Biochemist: How does a helix grip a surface where aromatic rings and a proline sit among aspartates and asparagines? It has to cover the greasy groups while leaving the polar ones with partners. That is the problem on this methylated-DNA--protein-cysteine methyltransferase from Scalindua.

The target is: MTDIIHYSSFDSPFGPVFVAKTINGVCYINLSKISEVAFQSFLRKKFTKMPIRDDKKLKSAINELLDYFNGDQVSFKSILDVSIGTTFQKKVWNQVSKIPYGELRTYKWIASEIGNLNAVRAVGNAVGKNPVPPIIPCHRVIRTDGNLGGFSSGIPLKKWLLKLEK

The starting 74-residue minibinder is: MDEVDRLLERMEKALRKGKEAQAVFFFKFIKRMENVSEEQKERAKRSMREYLERVNISEEEKRRKLEFIERAFQ

Predicted starting complex, target first:
């Protein structure tokens, strides 16, 4: 494990998107409005690693994300490093990853698939802490009543991603 | 300044920095928008053509990319 975390960014209609990776894979994607300096500070705190911008190391992941945001049905080949998550979070994120492009599932469905229907609220919390949207497609998770629920980068972006996939 | 103009500026900024994939992203995004004026369409195509004229790529690759640009918005 290195003491360095690499990152890069690309521009989008919703502002810059930042992408970070460790030696083990893509570990964080920020879709919310943030400055590069603030993102560097976030990476330093969250991962306890020195952030270094490296556009070449992130080029493959960024090209996949650009294609996805452009409306392509992308099968992401980028390897993920979600080791920052708890055992429970990783179970939830693994189920979220199985939701096909253009399909929706409920928080209750995820709770059922991980074997604990009583955990729906904990599932919602874990879905909201997804470190790598939209590669782990948390925008595809909604409430049973059809309400979008939450999204860490805001409901307008969630709506936009869902429309993109139709 | 309207939304399409802001996206064009971002596309053109990407072209000035040699970030072709980023520029293509904005070009395709503008292509799918409603209410893009003929002036805005022509600006998008012109900016991409001018970029392709200054980059050093094979004639086959340049032809393919120019064809994509010219057929956009049809």
């Amino acid at each position: 494990m290195t003491d360095i975390i690499h990152y890069s960014s690309f521009d989008s209609p919703f502002g810059p998107v930042f992408v970070a990776k460790t030696i083990n894979g893509v570990c964080y994607i920020n879709l919310s409005k943030i400055s590069e300096v603030a993102f560097q500070s976030f990476l330093r705190k969250k991962f306890t690693k020195m952030p270094i911008r490296d556009d070449k190391k992130l080029k493959s992941a960024i090209n996949e994300l650009l294609d996805y945001f452009n409306g392509d049905q992308v099968s992401f080949k980028s390897i993920l490093d979600v080791s920052i998550g708890t055992t429970f979070q990783k179970k939830v994120w693994n189920q979220v990853s199985k939701i096909p492009y253009g399909e929706l599932r409920t928080y209750k469905w995820i709770a059922s698939e991980i074997g604990n229907l009583n955990a729906v609220r904990a599932v919602g919390n874990a879905v909201g802490k997804n470190p790598v949207p939209p590669i782990i497609p948390c925008h595809r998770v909604i409430r049973t009543d059809g309400n979008l629920g939450g999204f860490s980068s805001g409901i307008p972006l969630k709506k936009w991603l869902l429309k993109l996939e139709k | 300044m309207d939304e399409v103009d802001r996206l064009l500026e971002r596309m053109e900024k990407a072209l000035r920095k040699g970030k072709e994939a980023q520029a293509v992203f904005f070009f395709k995004f503008i292509k799918r928008m409603e209410n893009v004026s003929e002036e805005q369409k022509e600006r998008a195509k012109r900016s991409m053509r001018e970029y392709l004229e200054r980059v050093n790529i094979s004639e086959e690759e340049k032809r393919r990319k120019l064809e994509f640009i010219e057929r956009a918005f049809q």

Structural biologist: The binder's second helix lies against the target's loop around Pro13 and its helix around Asn70. All structures and binding effects here come from computation, with no experiment behind them. Each variant is compared with the reference, the best design so far.

Biochemist: How does p.Val24Leu/p.Phe26Gln/p.Lys28Leu/p.Phe29Trp affect the binder?

Structural biologist: All sit in helix 2. Val24 grazes target Asn70 and Lys28 rests against it; Phe26 covers target Asp11 and Ser12, and Phe29 meets target Pro13 and Trp160. The variant probably underperforms the reference. No reliable binding arrangement emerges, perhaps because packing along the loop is disturbed, but no single replacement can be blamed.

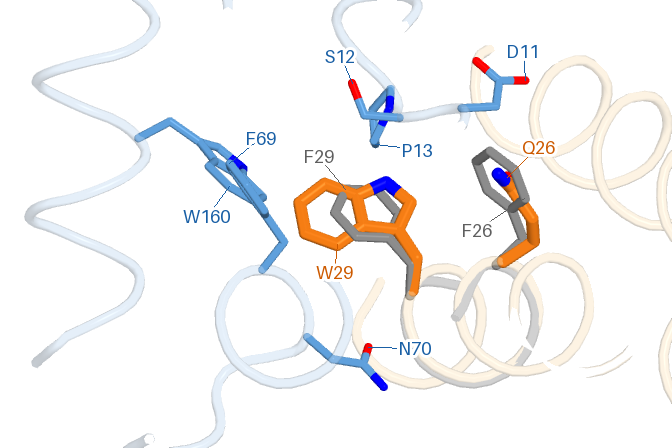
The p.Phe29Trp and p.Phe26Gln replacements are overlaid on the earlier pose, old side chains gray and new ones orange, with target residues including Asp11, Pro13 and Trp160 in blue. In every panel, a dashed line is a polar contact in that particular model; a bond that most other predictions lack is treated as absent in the text.

Biochemist: True or false: p.Gln22Tyr changes binding very little.

Structural biologist: Gln22, in helix 2, touches target Asp11 and hydrogen-bonds to its backbone. False; predicted binding deteriorates. The binder's placement becomes uncertain, possibly because a rigid ring cannot reproduce the flexible amide's hydrogen bond.

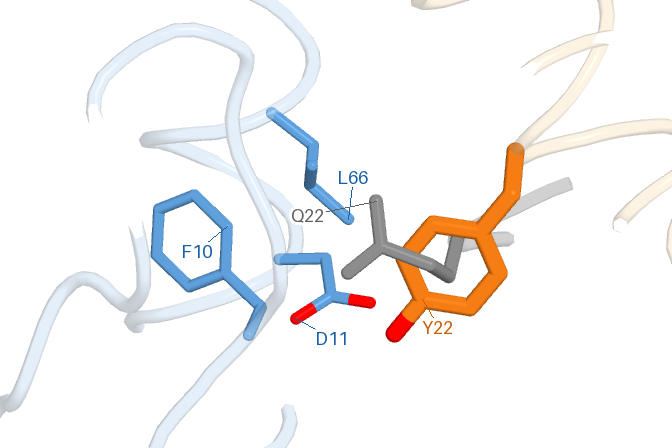
The p.Gln22Tyr replacement appears beside target Phe10, Asp11 and Leu66.

Biochemist: Should p.Gln22Asn/p.Phe25Ser/p.Phe29Met/p.Arg32Tyr count as a gain-of-binding variant?

Structural biologist: Besides Gln22 and Phe29, this changes two more helix 2 residues: Phe25, which contacts target Pro13, Leu66, Phe69 and Asn70, and Arg32, which hydrogen-bonds to that asparagine. No, it is predicted to lose binding heavily, with no convincing pose. Removing both phenylalanines plausibly strips away much of the nonpolar contact.

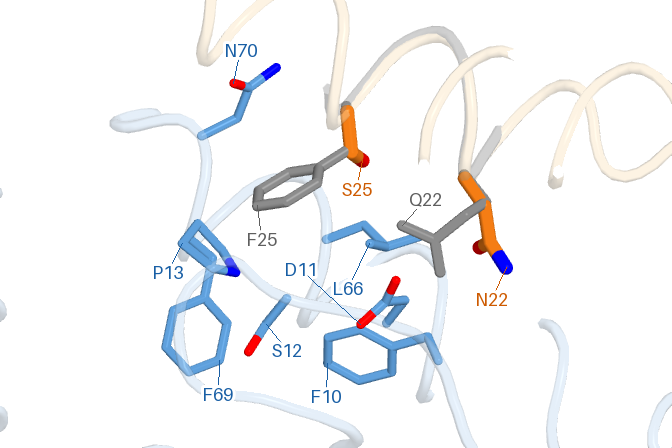
The p.Phe25Ser and p.Gln22Asn replacements are overlaid on the earlier pose near target Asp11, Pro13 and Phe69.

Biochemist: What's the verdict on p.Leu7Ile/p.Lys19Thr/p.Gln22Asn/p.Phe26Tyr?

Structural biologist: Leu7, in helix 1, has no lasting target contact, and loop residue Lys19 sits near the like-charged target Arg53. Gln22 and Phe26 both touch target Asp11. Unfavorable: much weaker predicted binding. No dependable complex forms in the model. The shorter amide may miss the target backbone, though its effect isn't isolated.

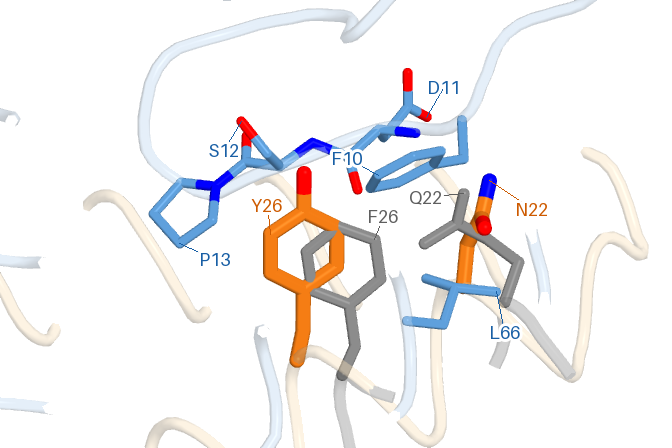
The p.Phe26Tyr and p.Gln22Asn replacements appear with target Asp11, Ser12 and Pro13.

Biochemist: Can I order p.Lys28Arg without worrying about losing binding?

Structural biologist: Lys28 leans on target Asn70. Yes, binding is expected to hold steady. Arginine keeps that contact and adds a salt bridge to target Asp72, which may barely repay the cost of displacing water. The starting design remains the reference.

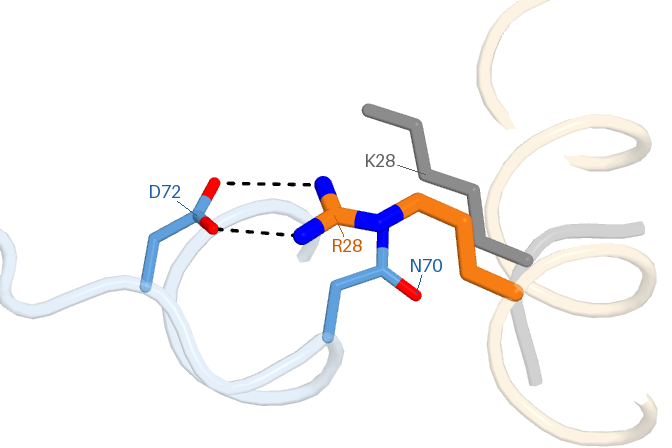
The p.Lys28Arg replacement appears with target Asn70 and Asp72.

Biochemist: How does p.Arg32Asn compare with the reference?

Structural biologist: Arg32 lies against target Asn70, hydrogen-bonding to its side chain and backbone. The variant is predicted to outperform the reference by a wide margin, and takes its place. Asn32 has no stable target contact here, but the interface shifts. Binder Ala21 now meets target Leu66, and its backbone hydrogen-bonds to target Asn70. Binder Phe25 trades packing against target Leu66 and Asn70 for Ser12, and binder Lys19 is no longer near target Arg53. The long arginine may have held the helix in a poorer position despite its own bonds.

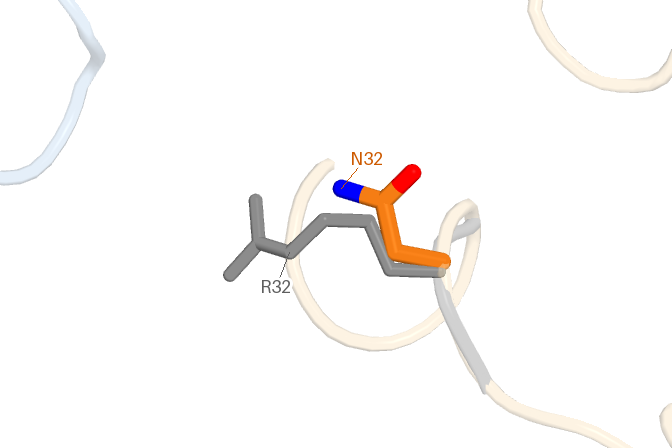
The p.Arg32Asn replacement is shown with the old binder overlaid on the new pose.

Biochemist: True or false: p.Ala21Leu/p.Gln22Ser/p.Lys28Leu/p.Phe29Trp makes little difference.

Structural biologist: Ala21, early in helix 2, sits against target Leu66. Gln22 and Lys28 hydrogen-bond to the target backbone at Asp11 and Asn70, respectively, and Phe29 covers target Pro13, Phe14 and Trp160. False; modelled binding deteriorates sharply. The pose is unresolved, but leucine cannot make lysine's side-chain hydrogen bond, and serine may be too short for glutamine's.

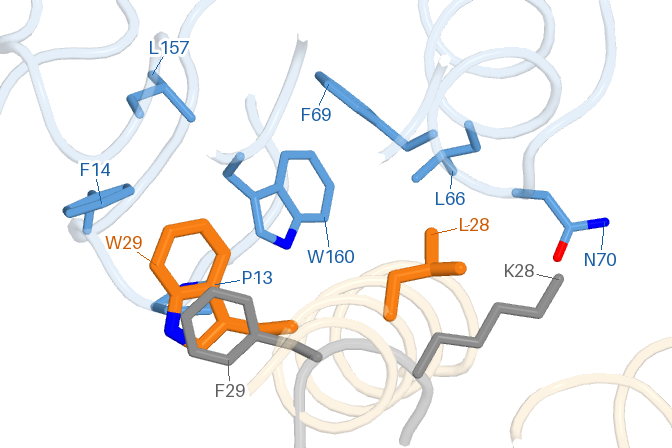
The p.Phe29Trp and p.Lys28Leu replacements appear near target Pro13, Phe14, Asn70 and Trp160.

Biochemist: Does p.Ala21Val/p.Val24Phe/p.Phe25Leu/p.Lys28Leu gain binding?

Structural biologist: Ala21, Val24 and Lys28 all engage target Asn70, while Phe25 nestles among target Phe10, Ser12, Pro13, Phe14, Phe69 and Trp160. No, the computed loss is large, and the binder finds no trustworthy placement. Reshaping so much around that asparagine may spoil the fit.

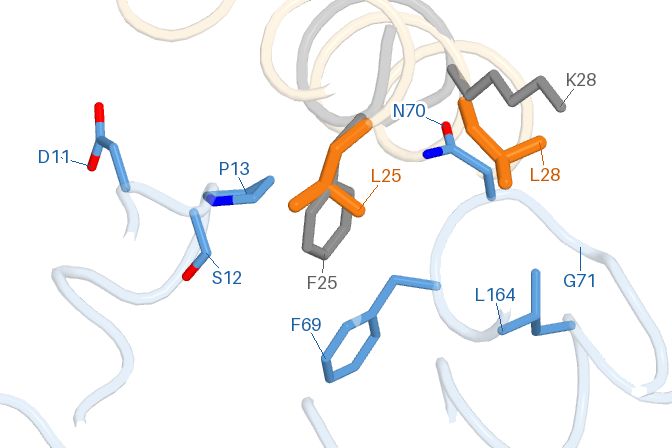
The p.Phe25Leu and p.Lys28Leu replacements appear near target Pro13, Phe69 and Asn70.

Biochemist: And the verdict on p.Leu7Phe/p.Ala21Pro/p.Phe25Leu/p.Phe26Met?

Structural biologist: Leu7 now touches target Pro13, and Ala21 target Leu66. Phe25 occupies the aromatic patch, and Phe26 spans target Asp11 through Pro13. Unfavorable: far weaker predicted binding. Most contacts survive, but Leu25 misses target Phe10 and Phe14, and binder Gln22 loses its hydrogen bond to the target backbone. Those losses may contribute, as might strain from proline in the helix.

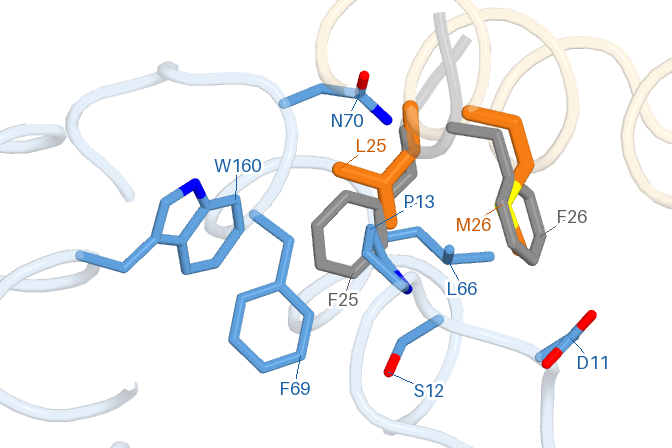
The p.Phe25Leu and p.Phe26Met replacements appear with target Asp11, Pro13, Phe69 and Trp160.

Biochemist: Can I order p.Ala21Lys without risking binding?

Structural biologist: Ala21 touches target Leu66, with its backbone bonded to target Asn70. Yes, binding is expected to improve. Lysine keeps both contacts and adds a salt bridge to target Asp67. Its hydrocarbon stem and charged tip seem to suit a leucine next to an aspartate. This becomes the reference.

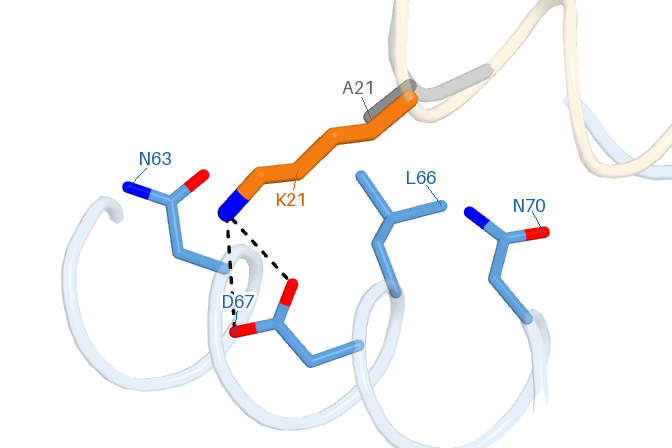
The p.Ala21Lys replacement appears with target Asn63, Leu66, Asp67 and Asn70.

Biochemist: Evaluate p.Phe25Leu on its own.

Structural biologist: Phe25 contacts target Ser12, Pro13, Phe14, Phe69 and Trp160. The variant probably matches the reference. Leucine retains all of these except Phe14, suggesting that nonpolar bulk matters more than aromaticity, and that this replacement alone is unlikely to explain the earlier losses. Phenylalanine stays.

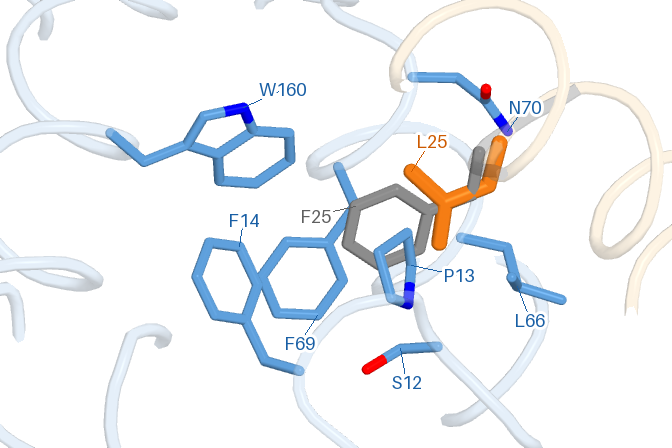
The p.Phe25Leu replacement appears among target Pro13, Phe14, Phe69 and Trp160.

Biochemist: True or false: p.Lys17Glu/p.Val24Leu/p.Arg54Lys/p.Lys62Arg hardly changes binding.

Structural biologist: Val24 touches target Asn70; Lys17, Arg54 and Lys62, in helices 1, 3 and 4, make no persistent target contact. False; predicted binding improves, and all four enter the reference. Leu24 still touches the asparagine and the others still lack steady contacts, so the interface doesn't explain the gain or single out a cause.

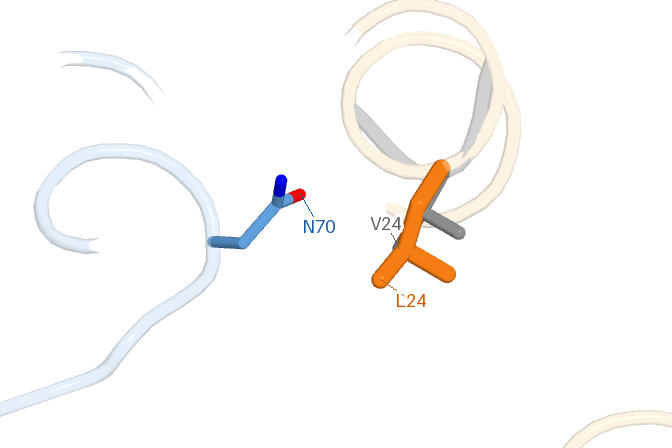
The p.Val24Leu replacement appears beside target Asn70.

Biochemist: Is p.Phe29Tyr a gain-of-binding variant?

Structural biologist: Phe29 lies over target Pro13, Phe14 and Trp160. No, the modelled effect is neutral. Tyrosine covers the same residues, and its hydroxyl apparently adds little. The reference stands.

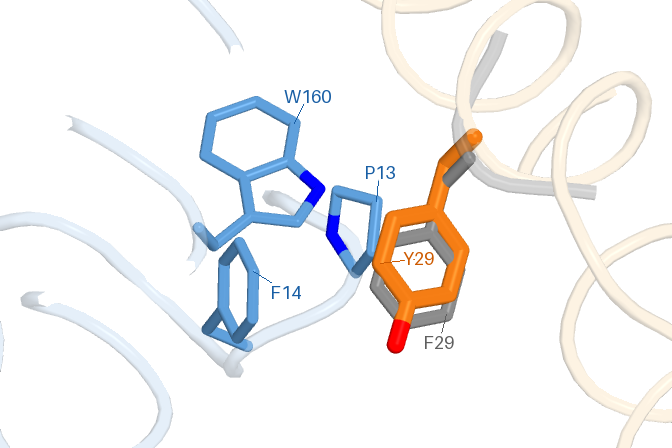
The p.Phe29Tyr replacement appears with target Pro13, Phe14 and Trp160.

Biochemist: What's the verdict on p.Leu24Trp?

Structural biologist: Leu24 rests on target Asn70. Indifferent: no real change is predicted, so leucine stays. Tryptophan only brushes the asparagine, suggesting that its extra surface goes unused.

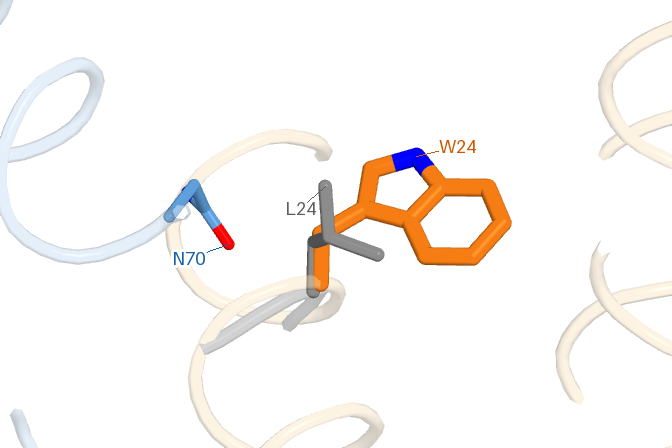
The p.Leu24Trp replacement appears beside target Asn70.

Biochemist: Could I order p.Lys21Arg without losing binding?

Structural biologist: Lys21 lies along target Leu66 and pairs with target Asp67. Yes, predicted binding holds steady. Arginine keeps the salt bridge and reaches target Asn63, while binder Phe25 picks up target Leu66. Either long cation seems to serve, and lysine is retained.

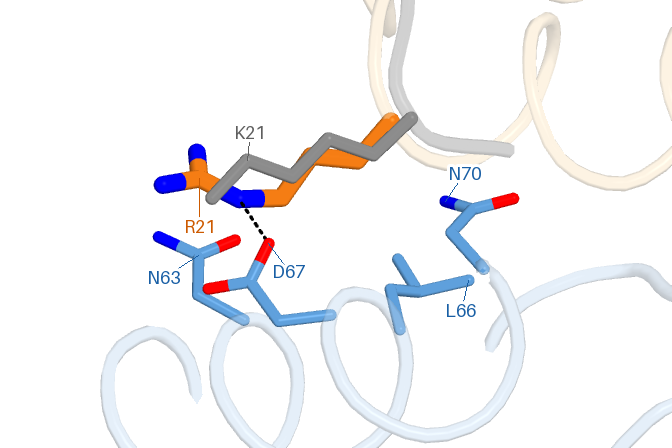
The p.Lys21Arg replacement appears with target Asn63, Leu66, Asp67 and Asn70.

Biochemist: How does p.Phe25Gln compare?

Structural biologist: Phe25 sits between the target's loop and its Phe69 and Trp160. The variant probably falls far below the reference, and no credible pose remains. Since leucine is tolerated, the likely problem is a polar amide in a greasy patch.

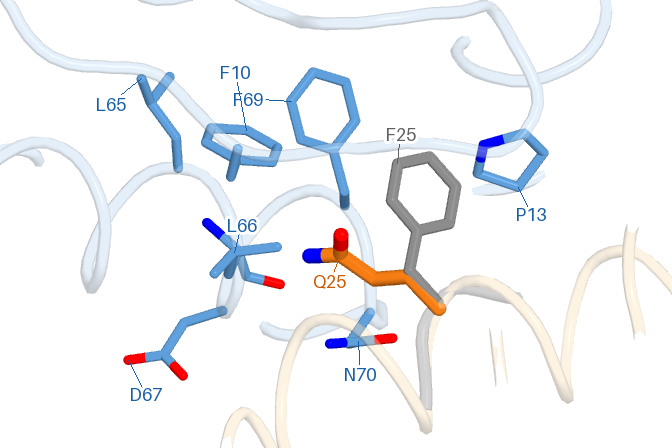
The p.Phe25Gln replacement is overlaid on the earlier pose near target Phe10, Pro13, Leu66 and Phe69.

Biochemist: Which design comes out best overall?

Structural biologist: The one carrying p.Lys17Glu/p.Ala21Lys/p.Val24Leu/p.Arg32Asn/p.Arg54Lys/p.Lys62Arg. It is predicted to bind far better than the start, with a confidently modelled interface.

Its sequence is: MDEVDRLLERMEKALREGKEKQALFFFKFIKNMENVSEEQKERAKRSMREYLEKVNISEEERRRKLEFIERAFQ

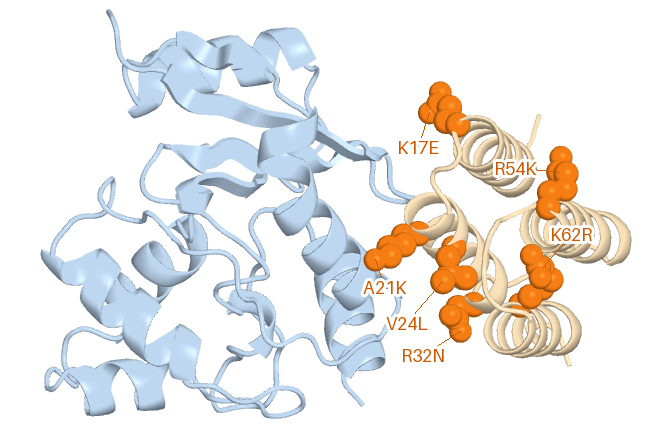
The whole final complex shows the target in pale blue and the binder in pale orange, with side chains that differ from the start as orange spheres.

Biochemist: So what does this target want from a binder?

Structural biologist: The predictions favor a helix with a nonpolar center: phenylalanine or leucine at binder position 25, and phenylalanine or tyrosine at 29, against target Pro13 and the nearby aromatic rings. Binder Phe26 and Leu7 also cover the target loop, and binder Arg10 pairs with target Asp11, though none of these is varied alone.

Around that center, they favor lysine or arginine at 21 for target Asp67, glutamine at 22 for the backbone of target Asp11, and lysine or arginine at 28 beside target Asn70. Position 24 accepts leucine or tryptophan. At 32 they favor asparagine, which touches target Trp160 in the final model. They argue against glutamine at 25, tyrosine at 22, replacing several contact residues of helix 2 at once, and arginine at 32, however attractive its hydrogen bonds look.